# Redesigning a minibinder for a BlaI/MecI/CopY family transcriptional regulator

The target was a BlaI/MecI/CopY family transcriptional regulator from Oscillospiraceae.

Target sequence: MAAEIKRLGDAELEIMQAVWGAGEAVNSAYIQAALAGKRNWSSGALGTALNRLCEKGFLACEKRGWNNFYTPLVRQSDYRQREGRTLLEKLYGNSVTGLVASLVEGQAVSEQDLRELREMLEHWGGTP

Starting binder sequence: SFRDFSKQQMKVIAEASIPLLEAALAEVEADPERANSPRGRRFMRQVREVIEIFREVIRLADQ

Computed backbone of the complex, before any changes:
């Protein structure tokens, strides 16, 4: 379990999404190519960003011959779960996070709150 | 209210919430005194309903 997952900036998240999407260890050339069209990285800037991700505990770096290969140390699902929990913590007191917090603590909620949550879903499904 | 969130924000909330709700449900299901009580049954129904809503939120957000 990652007890504390550090927050990623937008550029770092894009790199991690490329690495997670590969499904195997990848080198910087792969990552640079995967990000082409989204963010233009120089080789030096990407190398610096990859080193920072290793320092933050997101990537392991392994030298294979002449190249460094990177594997994720944090699963994408674990990062997404922590991001959502952080959002819930910041939004404490609104109707959605309050409803979830009550249920997680073993407390029933009002039927009106459940109805409103379902009505939101129906609105999305019926959106023109 | 609930309508103040974008589909993406609600997807993030749903993804974070489902594992926590599943754990809460399992805890009550494993306690016969709670699971067989009227309050426990109401609670389990509500949790199952929210999980279903959140799964549909994720499905709709991925369209």
């Amino acid at each position: 379990m990652a007890a504390e997952i550090k927050r990623l900036g937008d550029a770092e998240l894009e790199i991690m999404q490329a690495v997670w999407g590969a499904g195997e260890a990848v080198n910087s050339a792969y990552i640079q190519a995967a990000l082409a069209g989204k963010r233009n990285w120089s080789s030096g800037a990407l190398g610096t960003a990859l080193n920072r991700l290793c320092e933050k505990g997101f990537l392991a770096c392994e030298k294979r011959g002449w190249n460094n290969f990177y594997t994720p140390l944090v699963r994408q699902s674990d990062y997404r779960q922590r991001e959502g929990r952080t959002l819930l913590e910041k939004l404490y007191g609104n109707s959605v996070t309050g409803l979830v917090a009550s249920l997680v603590e073993g407390q029933a909620v009002s039927e009106q709150d459940l109805r409103e949550l379902r009505e939101m879903l129906e609105h999305w499904g019926g959106t023109p | 209210s609930f309508r103040d969130f974008s589909k993406q924000q609600m997807k993030v909330i749903a993804e974070a919430s489902i594992p926590l709700l599943e754990a809460a449900l399992a805890e009550v299901e494993a306690d016969p005194e709670r699971a067989n009580s009227p309050r426990g049954r109401r609670f389990m129904r509500q949790v199952r309903e929210v999980i279903e809503i959140f799964r549909e939120v994720i499905r709709l957000a991925d369209q």

All structures and binding outcomes here are computer predictions, not measurements.

## 1. R3M and L20K

The binder's R3, in the opening loop, had no stable target contact, while L20 in helix 1 lay against the target's V104. Computed binding went up with R3M and L20K, and this candidate became the current lead. M3 reached the target's M120 and H123, and K20 still touched V104. Methionine's new nonpolar contact is a plausible explanation, though neither substitution was tested alone.

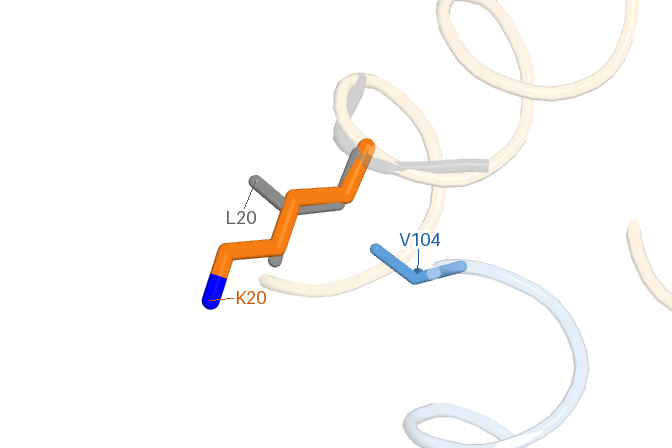
L20K beside the target's V104, with the old side chain gray, the new one orange and target residues blue. Dashes in these pictures mark polar contacts in a single prediction; only those that persist from model to model count as bonds in the text.

## 2. K7V and L21W

In helix 1, K7 rested on the target's W124 and L21 on its L103. Together, K7V and L21W were expected to reduce affinity sharply, and no reliable complex emerged. Valine may have been too short, or tryptophan too bulky.

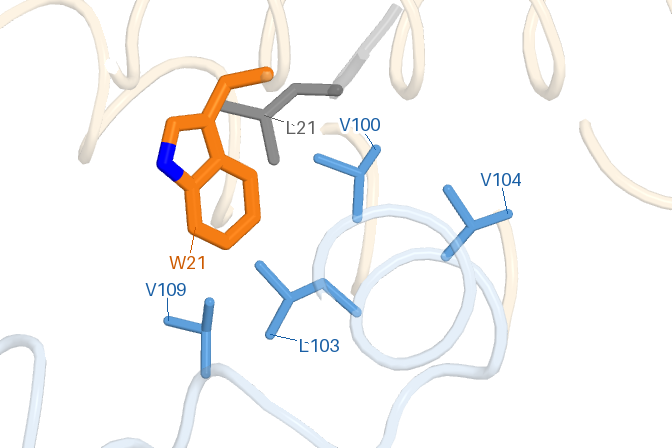
L21W with the target's V100, L103, V104 and V109.

## 3. F2Y and E56I

The loop residue F2 nestled among the target's S95, V96, E116, L117 and M120. E56, in helix 3, touched the target's L121, G126 and T127, hydrogen-bonding to the T127 backbone. F2Y with E56I was predicted to be very harmful, leaving the binder's placement uncertain. Isoleucine cannot form that bond, and tyrosine's hydroxyl may have fitted poorly.

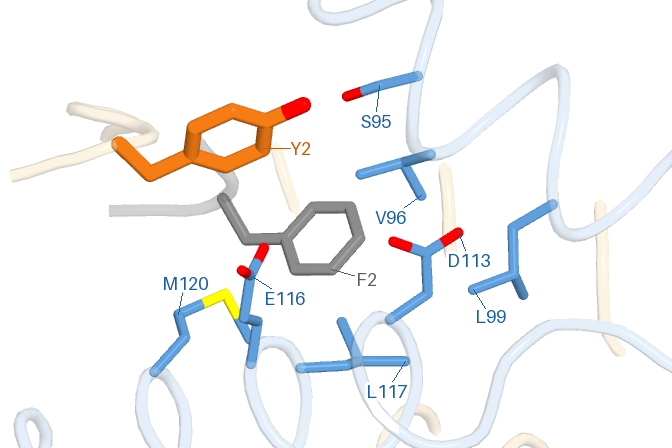
F2Y on the earlier pose, near target residues including V96, L117 and M120.

## 4. F5L and E56Y

This candidate replaced the loop's F5, which touched the target's V96, and E56, the partner of its T127 backbone. Computed binding fell steeply. L5 met the target's L91 and W124 instead, Y56 kept only L121, and the binder's F2 lost S95, V96 and E116. The pair apparently loosened both ends of the binder.

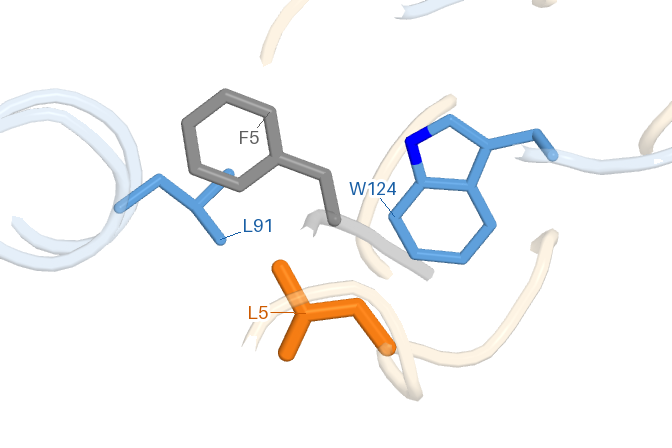
F5L with the target's L91 and W124.

## 5. V50W and E56P

Midway along helix 3, V50 sat against the target's L99, L103 and L117; E56 held the target's tail. A large loss of affinity was predicted for V50W with E56P, and the binder found no convincing position. Tryptophan could have crowded the leucines, while proline tends to break helices.

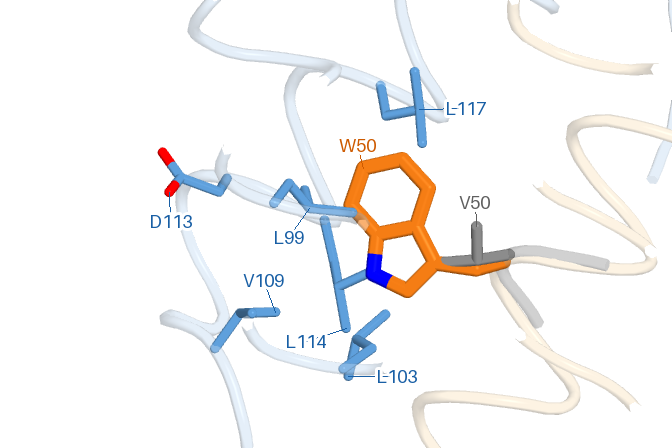
V50W on the earlier pose, near target residues including L99, L103 and L117.

## 6. K7R and F54L

K7 touched the target's W124, and F54 in helix 3 covered its V100 and L117. These substitutions were predicted to be harmful. The binder shifted, L54 merely grazed the target's V96 and V100, and F2 lost the same contacts as in candidate 4. R7 kept W124 and hydrogen-bonded to its backbone, but approached the target's positive R85. Charge repulsion or poorer filling at 54 could have been responsible.

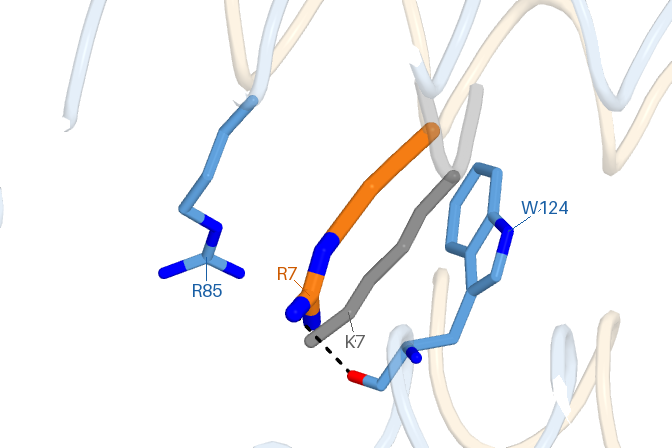
K7R with the target's R85 and W124.

## 7. K7L and S17A

Both substitutions fell in helix 1, where K7 met the target's W124 and S17 its V100. The pair was predicted to be harmless but offered no gain, so the current lead stayed. L7 and A17 kept those partners, although the binder's V57 lost W124. Neither the lysine's charge nor the serine's hydroxyl seemed essential.

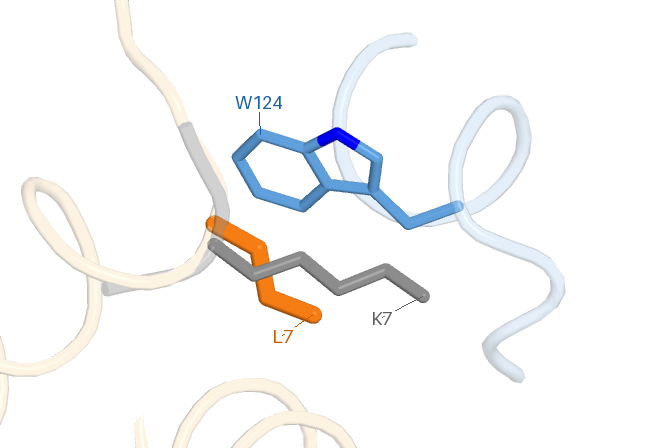
K7L beside the target's W124.

## 8. Q46E and E56L

Q46, in helix 3, touched the target's A108, V109 and L114, hydrogen-bonding to E111 and the V109 backbone. Q46E came with E56L, at the binder's link to T127. Computed binding dropped greatly, with no dependable arrangement of the chains. Glutamate lacks glutamine's hydrogen-bond donor and might repel E111, while leucine could not keep the T127 bond.

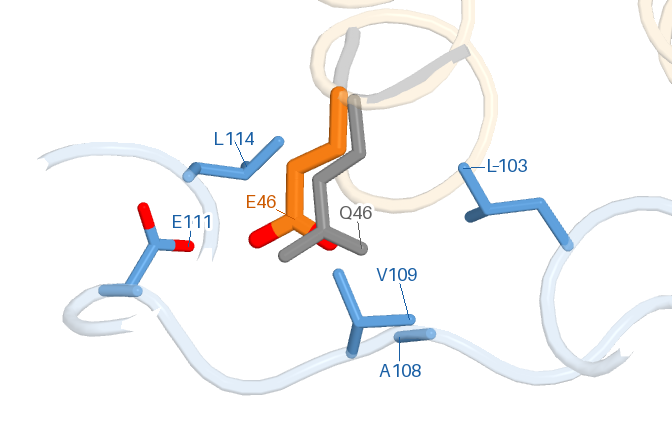
Q46E on the earlier pose, near target residues including V109 and E111.

## 9. R45Y and E56T

On helix 3, R45 formed a salt bridge with the target's E111, and E56 reached its T127. R45Y with E56T was expected to reduce affinity severely, and the complex was poorly defined. Tyrosine removed the charge pairing, and threonine, although polar, may have been too short to replace glutamate.

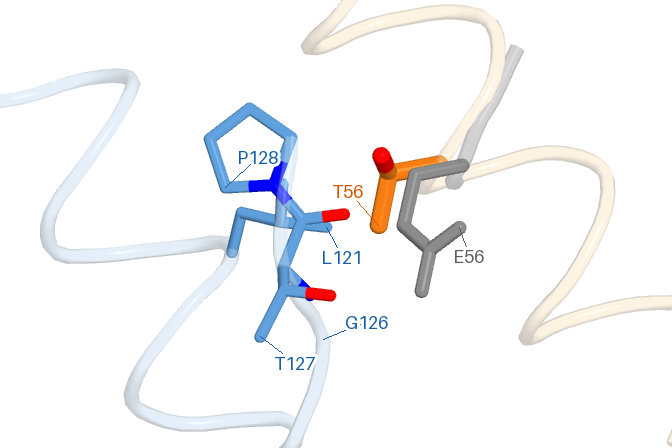
E56T on the earlier pose, with the target's L121, G126, T127 and P128.

## 10. V57S and L60F

Near the end of helix 3, V57 and L60 both contacted the target's W124, with L60 also touching G126. Computed binding went far down with V57S and L60F. The binder moved: S57 only brushed the target's L121, F60 lay on L121 and G125, and S6 now met W124. F2 again lost contacts. Disturbing the nonpolar cover over W124 probably unsettled the fit.

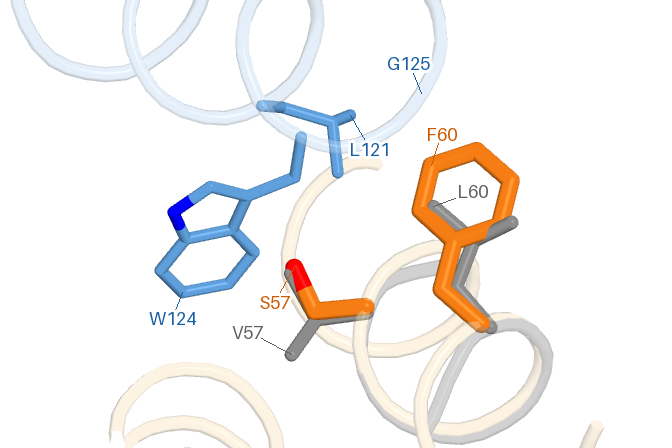
L60F and V57S with the target's L121, W124 and G125.

## 11. V57W and L60Q

The same binder neighbors of the target's W124 became tryptophan and glutamine. This too was predicted to be very harmful, and no trustworthy complex formed. With candidate 10, it suggested that this spot suits moderately sized aliphatic side chains, though the two positions always changed together.

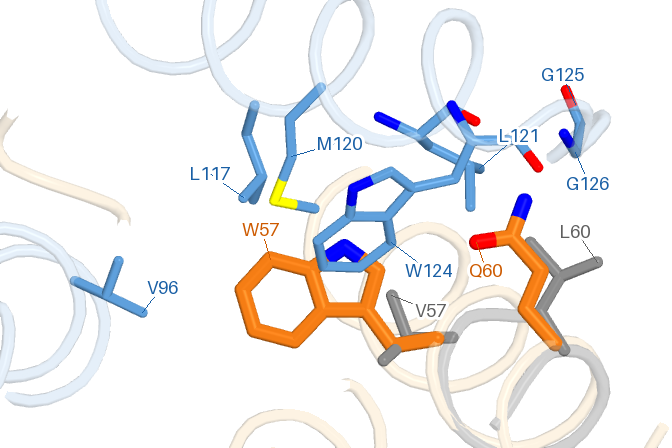
V57W and L60Q on the earlier pose, near target residues including L121 and W124.

## 12. L21A and R45L

The binder's L21 leaned on the target's L103, and R45 paired with its E111. The prediction for L21A with R45L was much weaker binding. A21 scarcely reached L103, and L45 had no lasting contact. The binder's F5 picked up the target's L87 and K90, but M10, F43 and Q46 lost V96, L103 and A108, respectively. The damage apparently spread beyond the substituted sites.

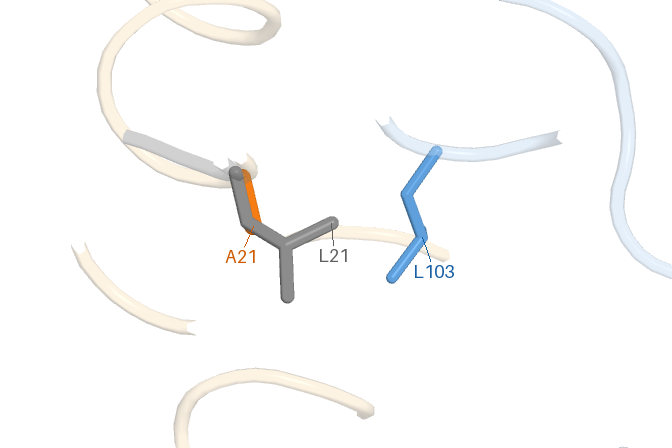
L21A beside the target's L103.

## 13. M10Q and I53L

M10, in helix 1, touched the target's V96, M120 and W124; I53, in helix 3, touched its L117, R118 and L121. Expected affinity fell sharply with M10Q and I53L, and the binding position became unclear. A polar amide among nonpolar residues was the likelier problem, but leucine's different branching might also have mattered.

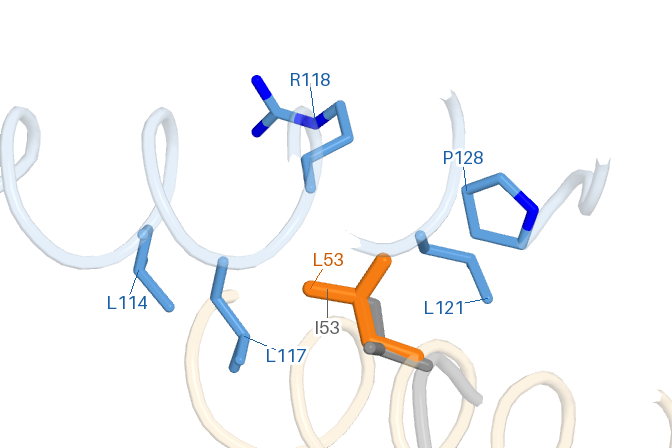
I53L on the earlier pose, near target residues including L117, R118 and L121.

## 14. M10F and E56R

Here M10, beside the target's V96, M120 and W124, became aromatic, and E56, beside its tail, reversed charge. Computed binding went down. F10 kept methionine's partners and, like the binder's I13, gained the target's L88. However, the binder shifted, R56 retained only L121, and F2 lost contacts. The added packing apparently could not offset those losses.

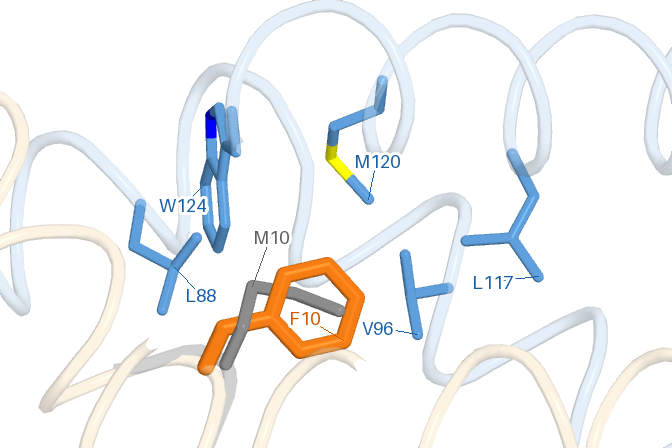
M10F with the target's L88, V96, L117, M120 and W124.

## 15. E49W and E56L

These substitutions replaced two helix 3 glutamates: E49, salt-bridged to the target's R118, and E56, bonded to its T127 backbone. They were predicted to be highly harmful, yielding no credible complex. Hydrophobic side chains probably could not replace those polar links.

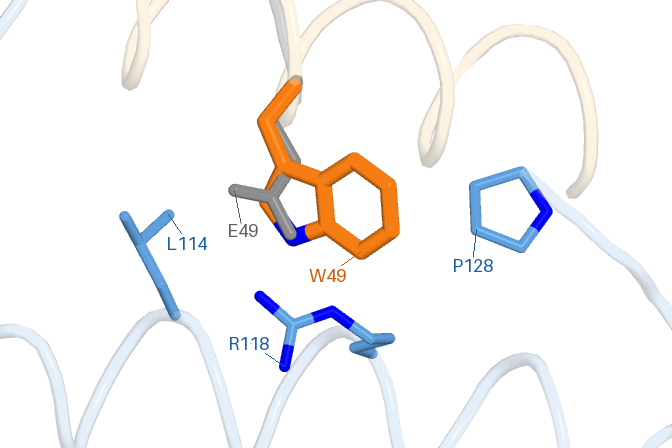
E49W on the earlier pose, with the target's L114, R118 and P128.

## 16. I13Y and F43S

I13, in helix 1, contacted the target's V96, while F43, in helix 3, lay across its L103, G106 and Q107. With I13Y and F43S, computed binding fell heavily and the binder's position was unresolved. Serine gave up a broad nonpolar surface, and tyrosine may have been too large beside V96.

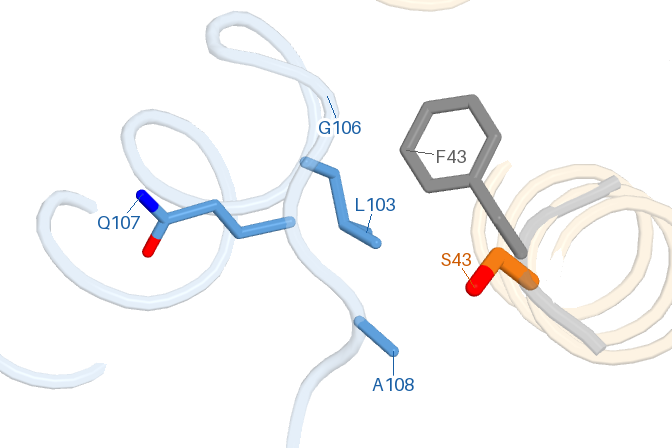
F43S on the earlier pose, with the target's L103, G106, Q107 and A108.

## 17. F5Y and Q9E

The loop's F5 touched the target's V96, whereas Q9 in helix 1 had no persistent contact. F5Y with Q9E was expected to enhance affinity, and this candidate became the current lead. Y5 kept V96 and added a hydrogen bond to the target's N94, while E9 stayed out of contact. The new bond was a likely contributor, though an indirect effect of E9 remained possible.

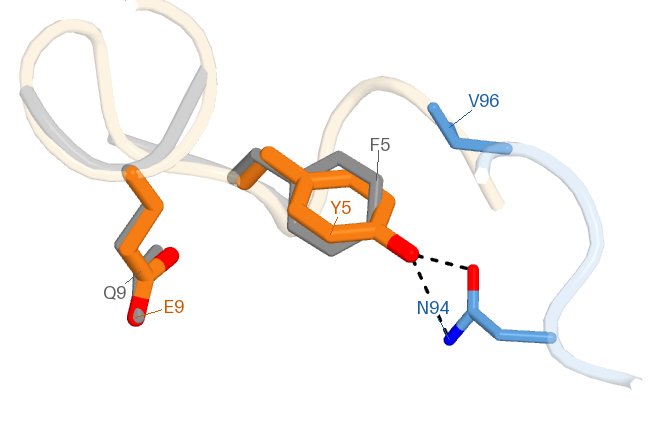
F5Y and Q9E, shown with the target's N94 and V96.

## 18. F2Y and E15R

In the current lead, F2 touched the target's S95, V96, L99, D113, E116, L117 and M120; E15, in helix 1, had no regular partner. F2Y with E15R was predicted to be harmful. Y2 kept those neighbors except L99, R15 found none, and the binder's E56 lost G126 and T127. The hydroxyl may have suited this pocket poorly, consistent with candidate 3, but the contacts did not explain the distant loss.

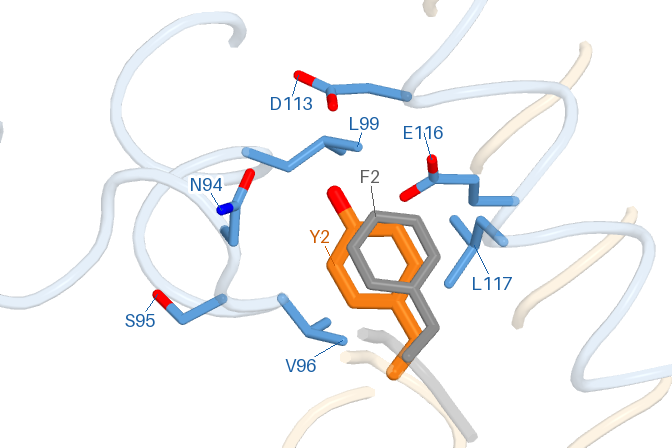
F2Y near target residues including V96, L99 and L117.

## What the predictions favor

Candidate 17 was the best overall, carrying R3M, F5Y, Q9E and L20K. Its computed binding was far above the starting design's, with a confidently modelled interface.

Final binder sequence: SFMDYSKQEMKVIAEASIPKLEAALAEVEADPERANSPRGRRFMRQVREVIEIFREVIRLADQ

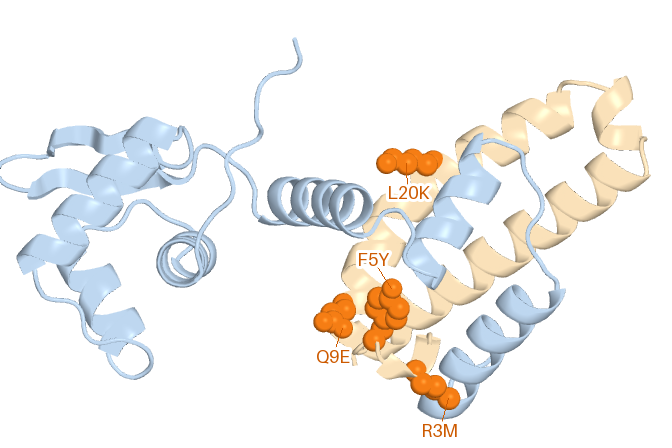
The final complex, with the target pale blue, the binder pale orange and substituted side chains as orange spheres.

The predictions favor a closely fitted nonpolar cover over the target's V96, L99, V100, L103, L117, M120, L121 and W124. The binder supplied it with aromatic rings at F2, F43 and F54 and aliphatic side chains at M10, I13, L21, V50, I53, V57 and L60. Both improvements added loop contacts: methionine at 3 against the target's M120 and H123, and tyrosine at 5 bonding to its N94. Binder positions 7 and 17 tolerated leucine and alanine.

Around that core, the predictions favor keeping the binder's polar links: positive R42 and R45 with the target's E111, the Q46 amide with V109 and E111, negative E49 with R118, and E56 with the T127 backbone. Every candidate that replaced E56 lowered computed binding. The predictions argue against removing these links, markedly resizing core side chains or making them polar. Because all substitutions came in pairs, each single-position preference remains an inference.